A binder at this site has to cover a greasy helical surface while accommodating the charged groups around it. The target is a plasmid stabilization system protein from Hyphomicrobiales. Its Leu13, Ile16, Phe20, Leu24, Ile34, Val37 and Tyr41 offer hydrophobic surface, but beside them sit Glu17, Glu38 and Glu45, whose carboxylates are costly to bury without polar partners.

Target sequence: MQQLPVYYLREALSDIENIFAYVLKQSQSAVVAIRFVERIYNRCEKIGNAPSGGVKRDDLAQGIRLVPFEKTAVILYRIENQTVQITNIFAGGRDYAAILRHKENDDPV

The binder is a nanobody, numbered sequentially along its chain and not by an antibody scheme.

Starting design: QVQLQESGGGLVQAGGSLRLSCAVSGISTSKRFAYWYRQAPGKQRELVAIIFPLGVTFYADSAKGRFTISRDNTKNTVYLQMDNLKPEDTAVYYCNAFHNGEHYWGQGTQVTVSS

The predicted pose of the binder on its target:
Amino acid sequence: MQQLPVYYLREALSDIENIFAYVLKQSQSAVVAIRFVERIYNRCEKIGNAPSGGVKRDDLAQGIRLVPFEKTAVILYRIENQTVQITNIFAGGRDYAAILRHKENDDPV
Amino acid sequence: QVQLQESGGGLVQAGGSLRLSCAVSGISTSKRFAYWYRQAPGKQRELVAIIFPLGVTFYADSAKGRFTISRDNTKNTVYLQMDNLKPEDTAVYYCNAFHNGEHYWGQGTQVTVSS
């Protein structure tokens, strides 16, 4: 059993803040939005307890692993330098594969 | 051990200002949520303000425009600046940190606003 510390990349922190704003707007409830992002943080911290448990998704980006969260979100991370690094959090049934392709520069074909 | 200590409460006249401090030990306030809550006598504890890891802030409707949450990561301290205070702001104010799936609370600091 190997536990690794969990760190958040800036984009993952931005994703959490955007999710809070989205849930706040849709639910009209700060309590609902706060509890949702708290559950996301808790799930992210638990990745550190079993870092190899996520599904390998090298097709999305090299070294990326994925865990689902509450059927509505996915948490992306990689393991580097004996740490878990949370790279992205996508919620609301978004097509994260398409989003990740849009974040890369277009390559000549 | 995670510990939070609030200070800066007291008695103030309506229209006045107070600055609450929350000294945090055992965890860093950097890259985490920090919260201020309050509880008036006979009422449920309610959220007042949040500061997010990247510094975005959120305020309950009762606090908007009058209260400002901030932090100083070099002192590991969270602040609540309260301006234009009203008698309905009278409450015990608590800071809160969320760590490892648990909320940690300070002992609270009393704010009393006289009319």

All structures and effects described here come from computation, not from experiment.

## Mutant 1: V56G

In the binder's CDR2, Val56 rests against target Glu17. Removing its side chain with V56G is predicted to strengthen binding. Gly56 only grazes Glu17, while binder Phe33 gains target Ile16 and Ile34, and the binder's Gly101 backbone hydrogen-bonds to target Asn42. Framework Leu47 loses target Ile34. Less bulk beside the carboxylate may let the loops settle differently. This becomes the best design so far.

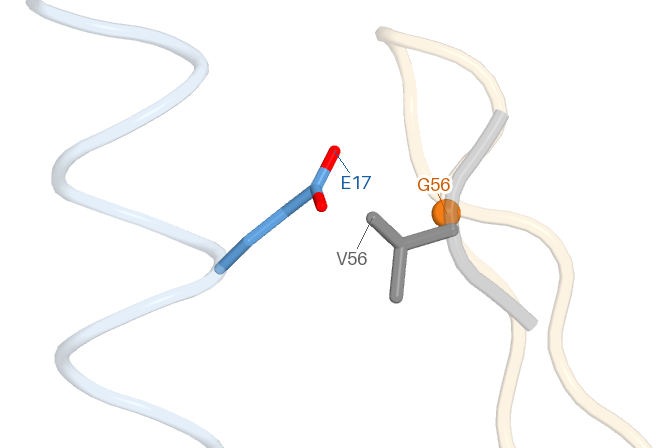
V56G beside target Glu17, with the old side chain gray, the new one orange and target residues blue. These views use one predicted model apiece and draw its polar contacts as dashes; only those that persist from model to model count as bonds in the text.

## Mutant 2: F58V

F58V shrinks a CDR2 ring that lies across target Phe20, Leu24 and Ala30. Predicted affinity is much lower. Valine reaches only Phe20, and a backbone hydrogen bond gained between binder Leu54 and target Glu17 apparently cannot repay the lost hydrophobic cover. The edit is dropped.

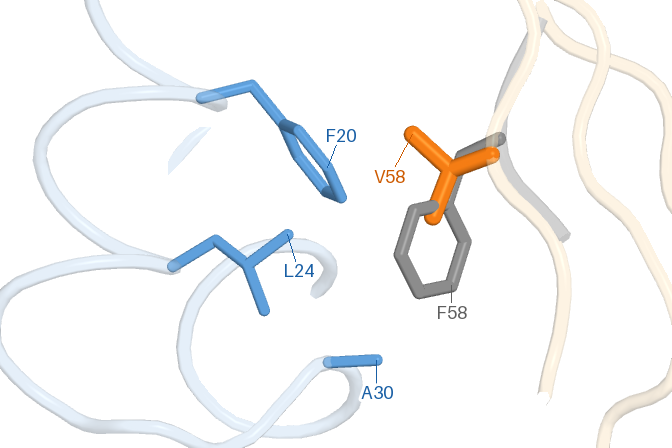
F58V with target Phe20, Leu24 and Ala30.

## Mutant 3: G55V, G56E, G101P

Three binder glycines are replaced. Gly55 and Gly56 in CDR2 skim target Glu17, and Gly101 in CDR3 makes a backbone hydrogen bond to target Asn42. The combination is predicted to be tolerated, with no real gain, and is not kept. The backbones of binder residues 54 to 56 now hydrogen-bond to Glu17, but Glu56 brings a like charge close to it. Pro101 loses the Asn42 bond, and binder Tyr35 loses its bond to target Glu38. Gains and losses plausibly cancel.

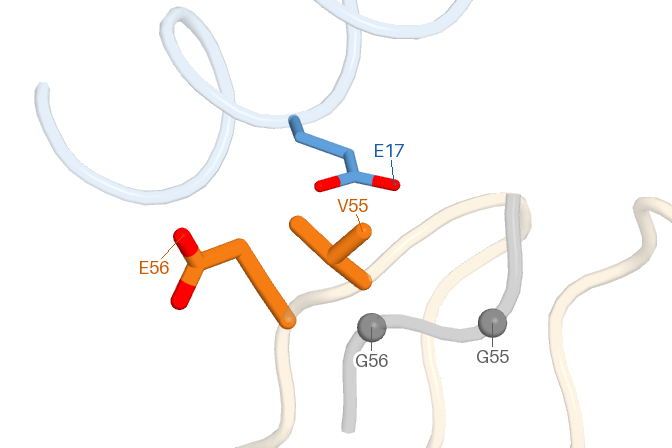
G55V and G56E near target Glu17.

## Mutant 4: G56S, F58V, F98Y

Binder Gly56 brushes target Glu17, Phe58 covers target Phe20, Leu24 and Ala30, and Phe98 in CDR3 leans on target Glu38 and Tyr41. Together, the edits are predicted to weaken binding and are discarded. Ser56 hydrogen-bonds to Glu17, and Tyr98 bonds to the Glu38 backbone while touching target Asn42. Val58 again holds only Phe20, making it the likeliest liability given mutant 2.

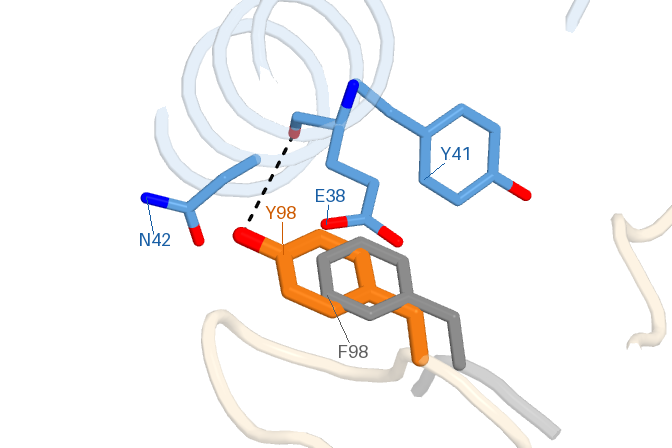
F98Y among target Glu38, Tyr41 and Asn42.

## Mutant 5: G56R, F58L, F98K

The same binder positions change again: Gly56 by target Glu17, Phe58 over the target's Phe20 patch, and Phe98 against target Glu38 and Tyr41. This set is predicted to be severely damaging and is not adopted. The model cannot place the binder reliably, so there are no contacts to explain the loss. Adding positive charges near glutamates evidently does not guarantee a fit.

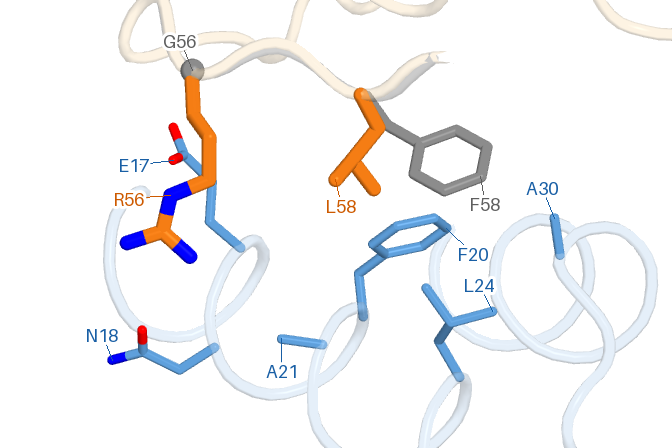
F58L and G56R, laid onto the earlier design's pose, near target Glu17, Phe20, Leu24 and Ala30.

## Mutant 6: P53I, F98M, H103N

Pro53 in CDR2 touches target Leu13. In CDR3, Phe98 meets target Glu38 and Tyr41, and His103 hydrogen-bonds to Glu38. The edits are predicted to diminish binding sharply and are set aside. Ile53 contacts Tyr41 instead of Leu13, Met98 keeps only Glu38, and Asn103 has no lasting contact. Losing the proline's rigidity, the aromatic ring or the histidine's bond could each contribute.

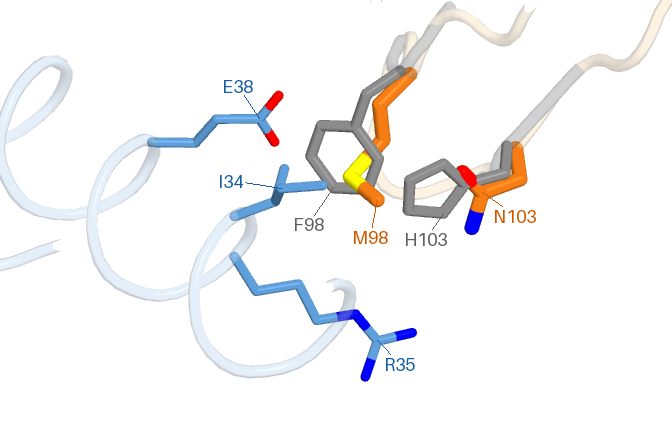
F98M and H103N, with the old binder laid onto the new pose, near target Ile34, Arg35 and Glu38.

## Mutant 7: I50F, L54T, G56L

All three edits fall in CDR2, where Ile50 sits on target Phe20 and Ile34, Leu54 lies along target Arg10, Leu13 and Ser14, and Gly56 grazes target Glu17. Predicted affinity is far lower, so none is retained. Phe50 keeps the same partners, and Leu56 presses on Glu17. Thr54 hydrogen-bonds to Glu17 but gives up Arg10 and Ser14. Extra bulk at 50 and 56, or reduced reach at 54, may be responsible.

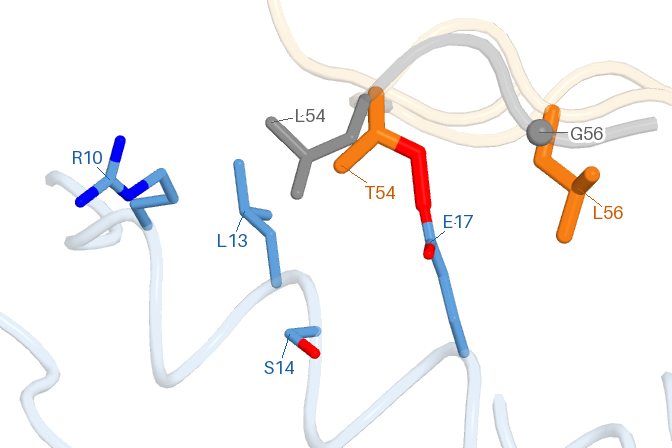
L54T and G56L with target Arg10, Leu13, Ser14 and Glu17.

## Mutant 8: F52M, T57I, F58V

In CDR2, Phe52 contacts target Glu17 and Phe20, Thr57 has no stable target partner, and Phe58 spans target Phe20, Leu24 and Ala30. The trio is predicted to boost binding and becomes the best design so far.

Met52 keeps both contacts, Ile57 stays off the target, and Val58 now touches Leu24. Binder Phe33 gains Phe20 in place of target Ile34, Lys31 reaches target Leu13, and Pro53 reaches Glu17, although Tyr35 loses its bond to target Glu38. Since F58V alone was costly, its effect depends on its companions. Perhaps the flexible methionine allows repacking around Phe20, but a role for Ile57 cannot be excluded.

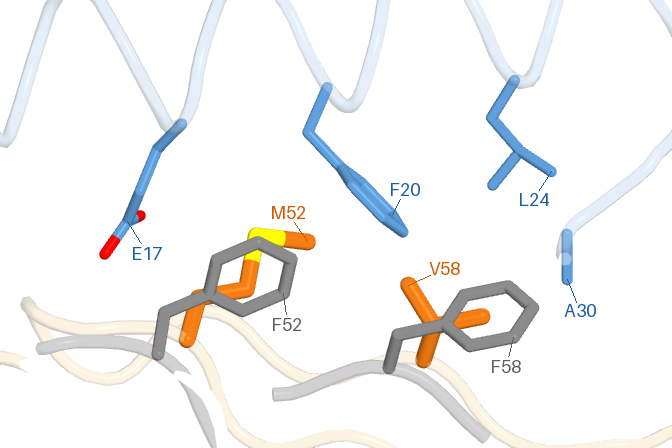
F58V and F52M with target Glu17, Phe20, Leu24 and Ala30.

## Mutant 9: H99R

His99 in CDR3 makes no persistent contact with the target. H99R leaves predicted affinity essentially unchanged and is not carried forward. The arginine also stays clear of the target, which probably explains the indifference. A salt bridge appears between binder Arg32 and target Glu45 without evident benefit.

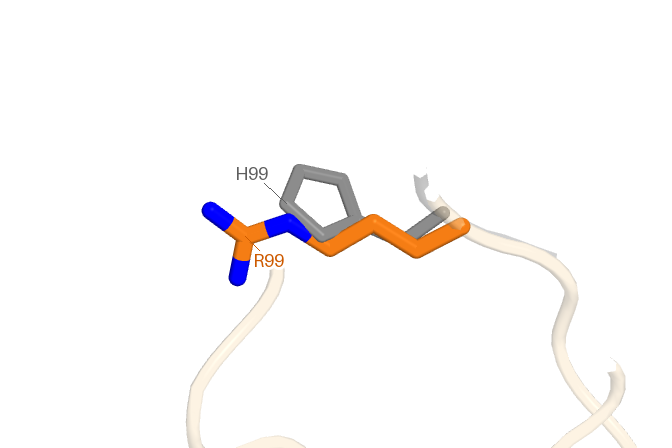
H99R, with no target residue near enough to be drawn.

## Mutant 10: F33E

Phe33 in CDR1 nestles among target Ile16, Phe20, Val37 and Tyr41. F33E is predicted to be damaging and is dropped. The glutamate touches and hydrogen-bonds to Tyr41 but abandons the other three, and binder Lys31 and Pro53 also lose contacts. A carboxylate is likely a poor substitute for a ring in so nonpolar a setting.

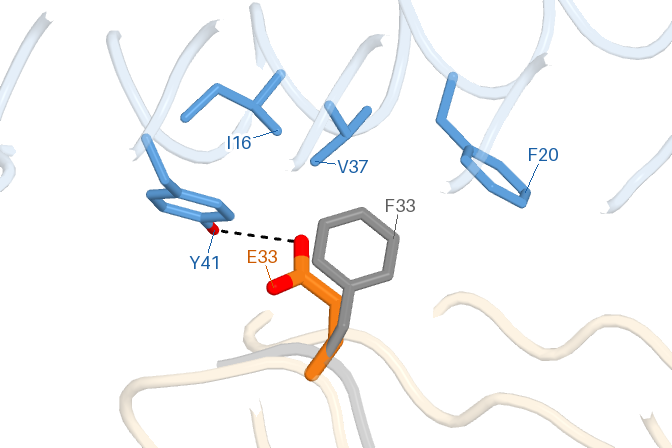
F33E among target Ile16, Phe20, Val37 and Tyr41.

## Mutant 11: I50F, F98R, H103N

Binder Ile50 touches target Phe20 and Ile34, Phe98 now rests on target Glu38 and Asn42, and His103 both touches and hydrogen-bonds to Glu38. These edits are predicted to weaken binding greatly and are not kept. Arg98 forms a salt bridge with Glu38 but approaches the like charge of target Arg35. Phe50 adds target Val37, and Asn103 falls out of contact. The binder shifts, pulling its Phe33 off target Ile16 and Phe20, which probably outweighs the new contacts.

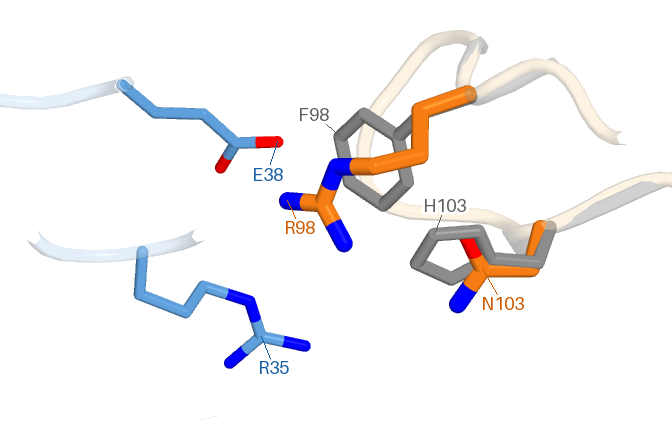
F98R and H103N, with the old binder laid onto the new pose, beside target Arg35 and Glu38.

## Mutant 12: F33I, L54I, F98Y

Binder Phe33 contacts target Ile16, Phe20, Val37 and Tyr41. Leu54 runs along target Arg10, Leu13, Ser14 and Glu17, and Phe98 meets target Glu38 and Asn42. Predicted affinity is much lower with the three edits, which are discarded. Ile54 preserves the leucine's contacts, Tyr98 touches only Glu38, and Ile33 retains only Tyr41. The loss at 33 echoes mutant 10 and suggests that hydrophobicity without the ring's reach is insufficient.

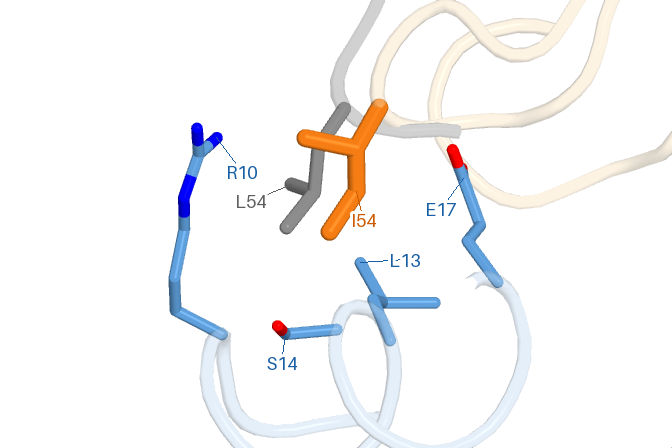
L54I along target Arg10, Leu13, Ser14 and Glu17.

## Mutant 13: T29V, F98Y, N100S

Thr29 in CDR1 has no regular target contact. In CDR3, Phe98 lies against target Glu38 and Asn42, while Asn100 skims Asn42 and target Glu45. This combination is predicted to be advantageous and becomes the best design so far. Val29 remains off the target. Tyr98 keeps Glu38 and hydrogen-bonds to Asn42, and Ser100 hydrogen-bonds to Glu45. Hydroxyls plausibly suit this polar edge, though no edit can be credited alone, and F98Y also appeared in two mutants with lower predicted affinity.

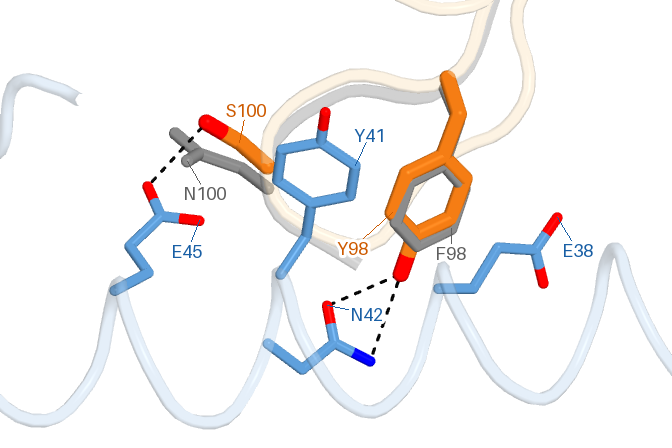
F98Y and N100S with target Glu38, Tyr41, Asn42 and Glu45.

## Mutant 14: Y35K, I50T, V58I

Binder Tyr35 in CDR1 rests on target Ile34, Ile50 on target Phe20, and Val58 on target Leu24. Changing all three is predicted to diminish binding severely, and the edits are dropped. No dependable binding arrangement emerges, so the cause is unresolved, though putting charged and polar groups against hydrophobic partners is a reasonable suspect.

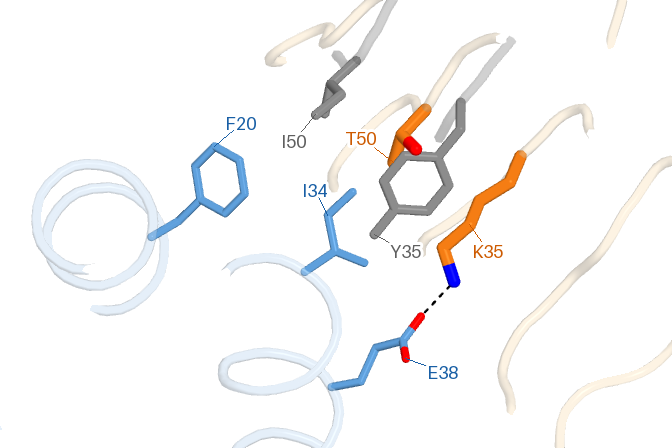
Y35K and I50T near target Phe20, Ile34 and Glu38.

## Mutant 15: V58L

V58L lengthens the binder side chain that touches target Leu24. Predicted affinity is lower, and valine stays. Leucine keeps Leu24 and adds target Phe20, so the contacts do not explain the decline. It may fit awkwardly into the packing established in mutant 8.

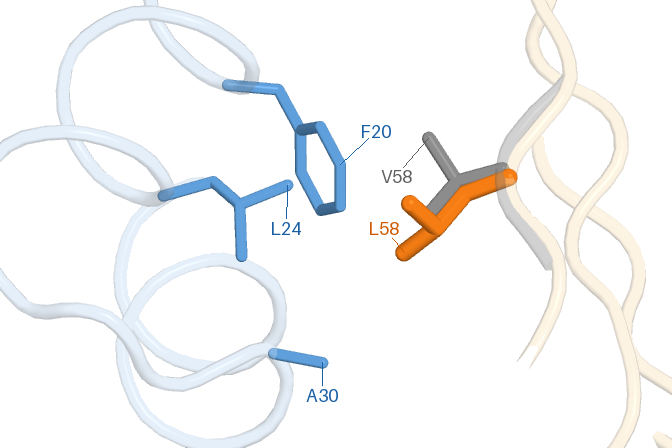
V58L with target Phe20, Leu24 and Ala30.

## Mutant 16: Y35R

Binder Tyr35 lies against target Ile34, near target Glu38. Y35R is predicted to weaken binding and is not adopted. Arginine keeps Ile34 and forms a salt bridge with Glu38. However, binder Gly55 and Tyr98 lose their hydrogen bonds to target Glu17 and Asn42, and His103 no longer packs against Glu38. The ion pair seems not to repay these disturbances, even with small gains at binder Lys31 and Phe33.

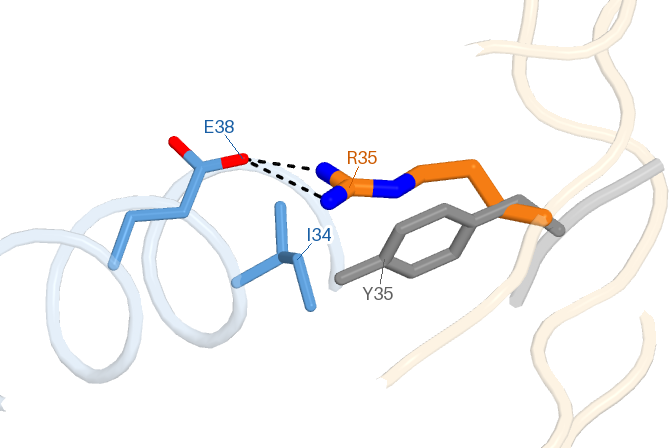
Y35R beside target Ile34 and Glu38.

## Mutant 17: I50M

I50M replaces the branched binder residue touching target Phe20 with a longer, flexible one. The edit is predicted to be strongly damaging and is not kept. Methionine touches both Phe20 and target Ile34, but binder Phe33 loses Phe20, Pro53 loses target Glu17, and Leu54 loses target Arg10. Isoleucine's particular shape may support its neighbors' packing, consistent with the poor predictions for every mutant carrying Phe or Thr here.

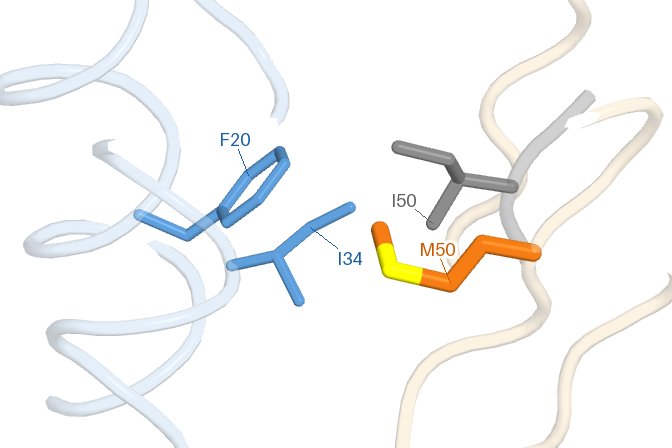
I50M with target Phe20 and Ile34.

## What the target wants

The best design overall is mutant 13, carrying T29V, F52M, V56G, T57I, F58V, F98Y and N100S. Its predicted affinity is far higher than that of the starting design, and its interface is modelled with confidence.

Final design: QVQLQESGGGLVQAGGSLRLSCAVSGISVSKRFAYWYRQAPGKQRELVAIIMPLGGIVYADSAKGRFTISRDNTKNTVYLQMDNLKPEDTAVYYCNAYHSGEHYWGQGTQVTVSS

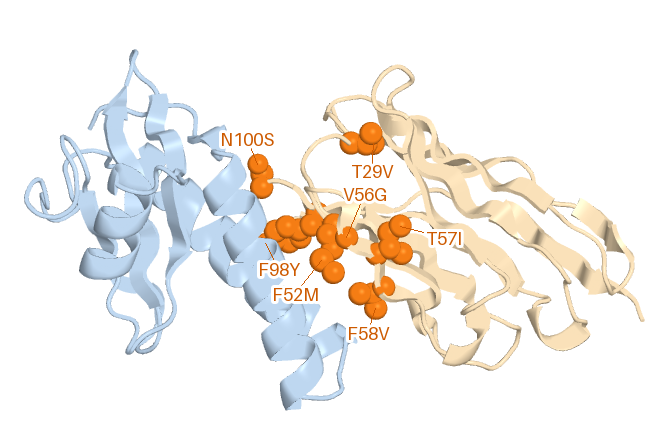
The final complex, with the target pale blue, the binder pale orange and side chains that differ from the start as orange spheres.

The predictions favor a closely fitted hydrophobic center. The binder's aromatic Phe33 covers target Ile16, Phe20, Val37 and Tyr41, with branched Ile50 and flexible Met52 also on Phe20, and Tyr35 on target Ile34. Binder Val58 suits target Leu24, but is favored only in the company of Met52 and Ile57.

Along the target helix from Arg10 to Glu17, the favored design keeps binder Pro53 and Leu54, meets Glu17 with backbone hydrogen bonds from residues 54 and 55, and has glycine at 56. At the opposite edge, it offers polar groups from Tyr98, Ser100 and His103 to target Asn42, Glu45 and Glu38, respectively.

The predictions argue against removing the ring at binder position 33, reshaping Ile50, or lengthening Val58 to leucine once its surroundings are repacked. They also give no support to placing positive charges at 35 or 98 simply to pair with target Glu38. An added salt bridge or contact appears to be worth little here if it unsettles the neighboring fit.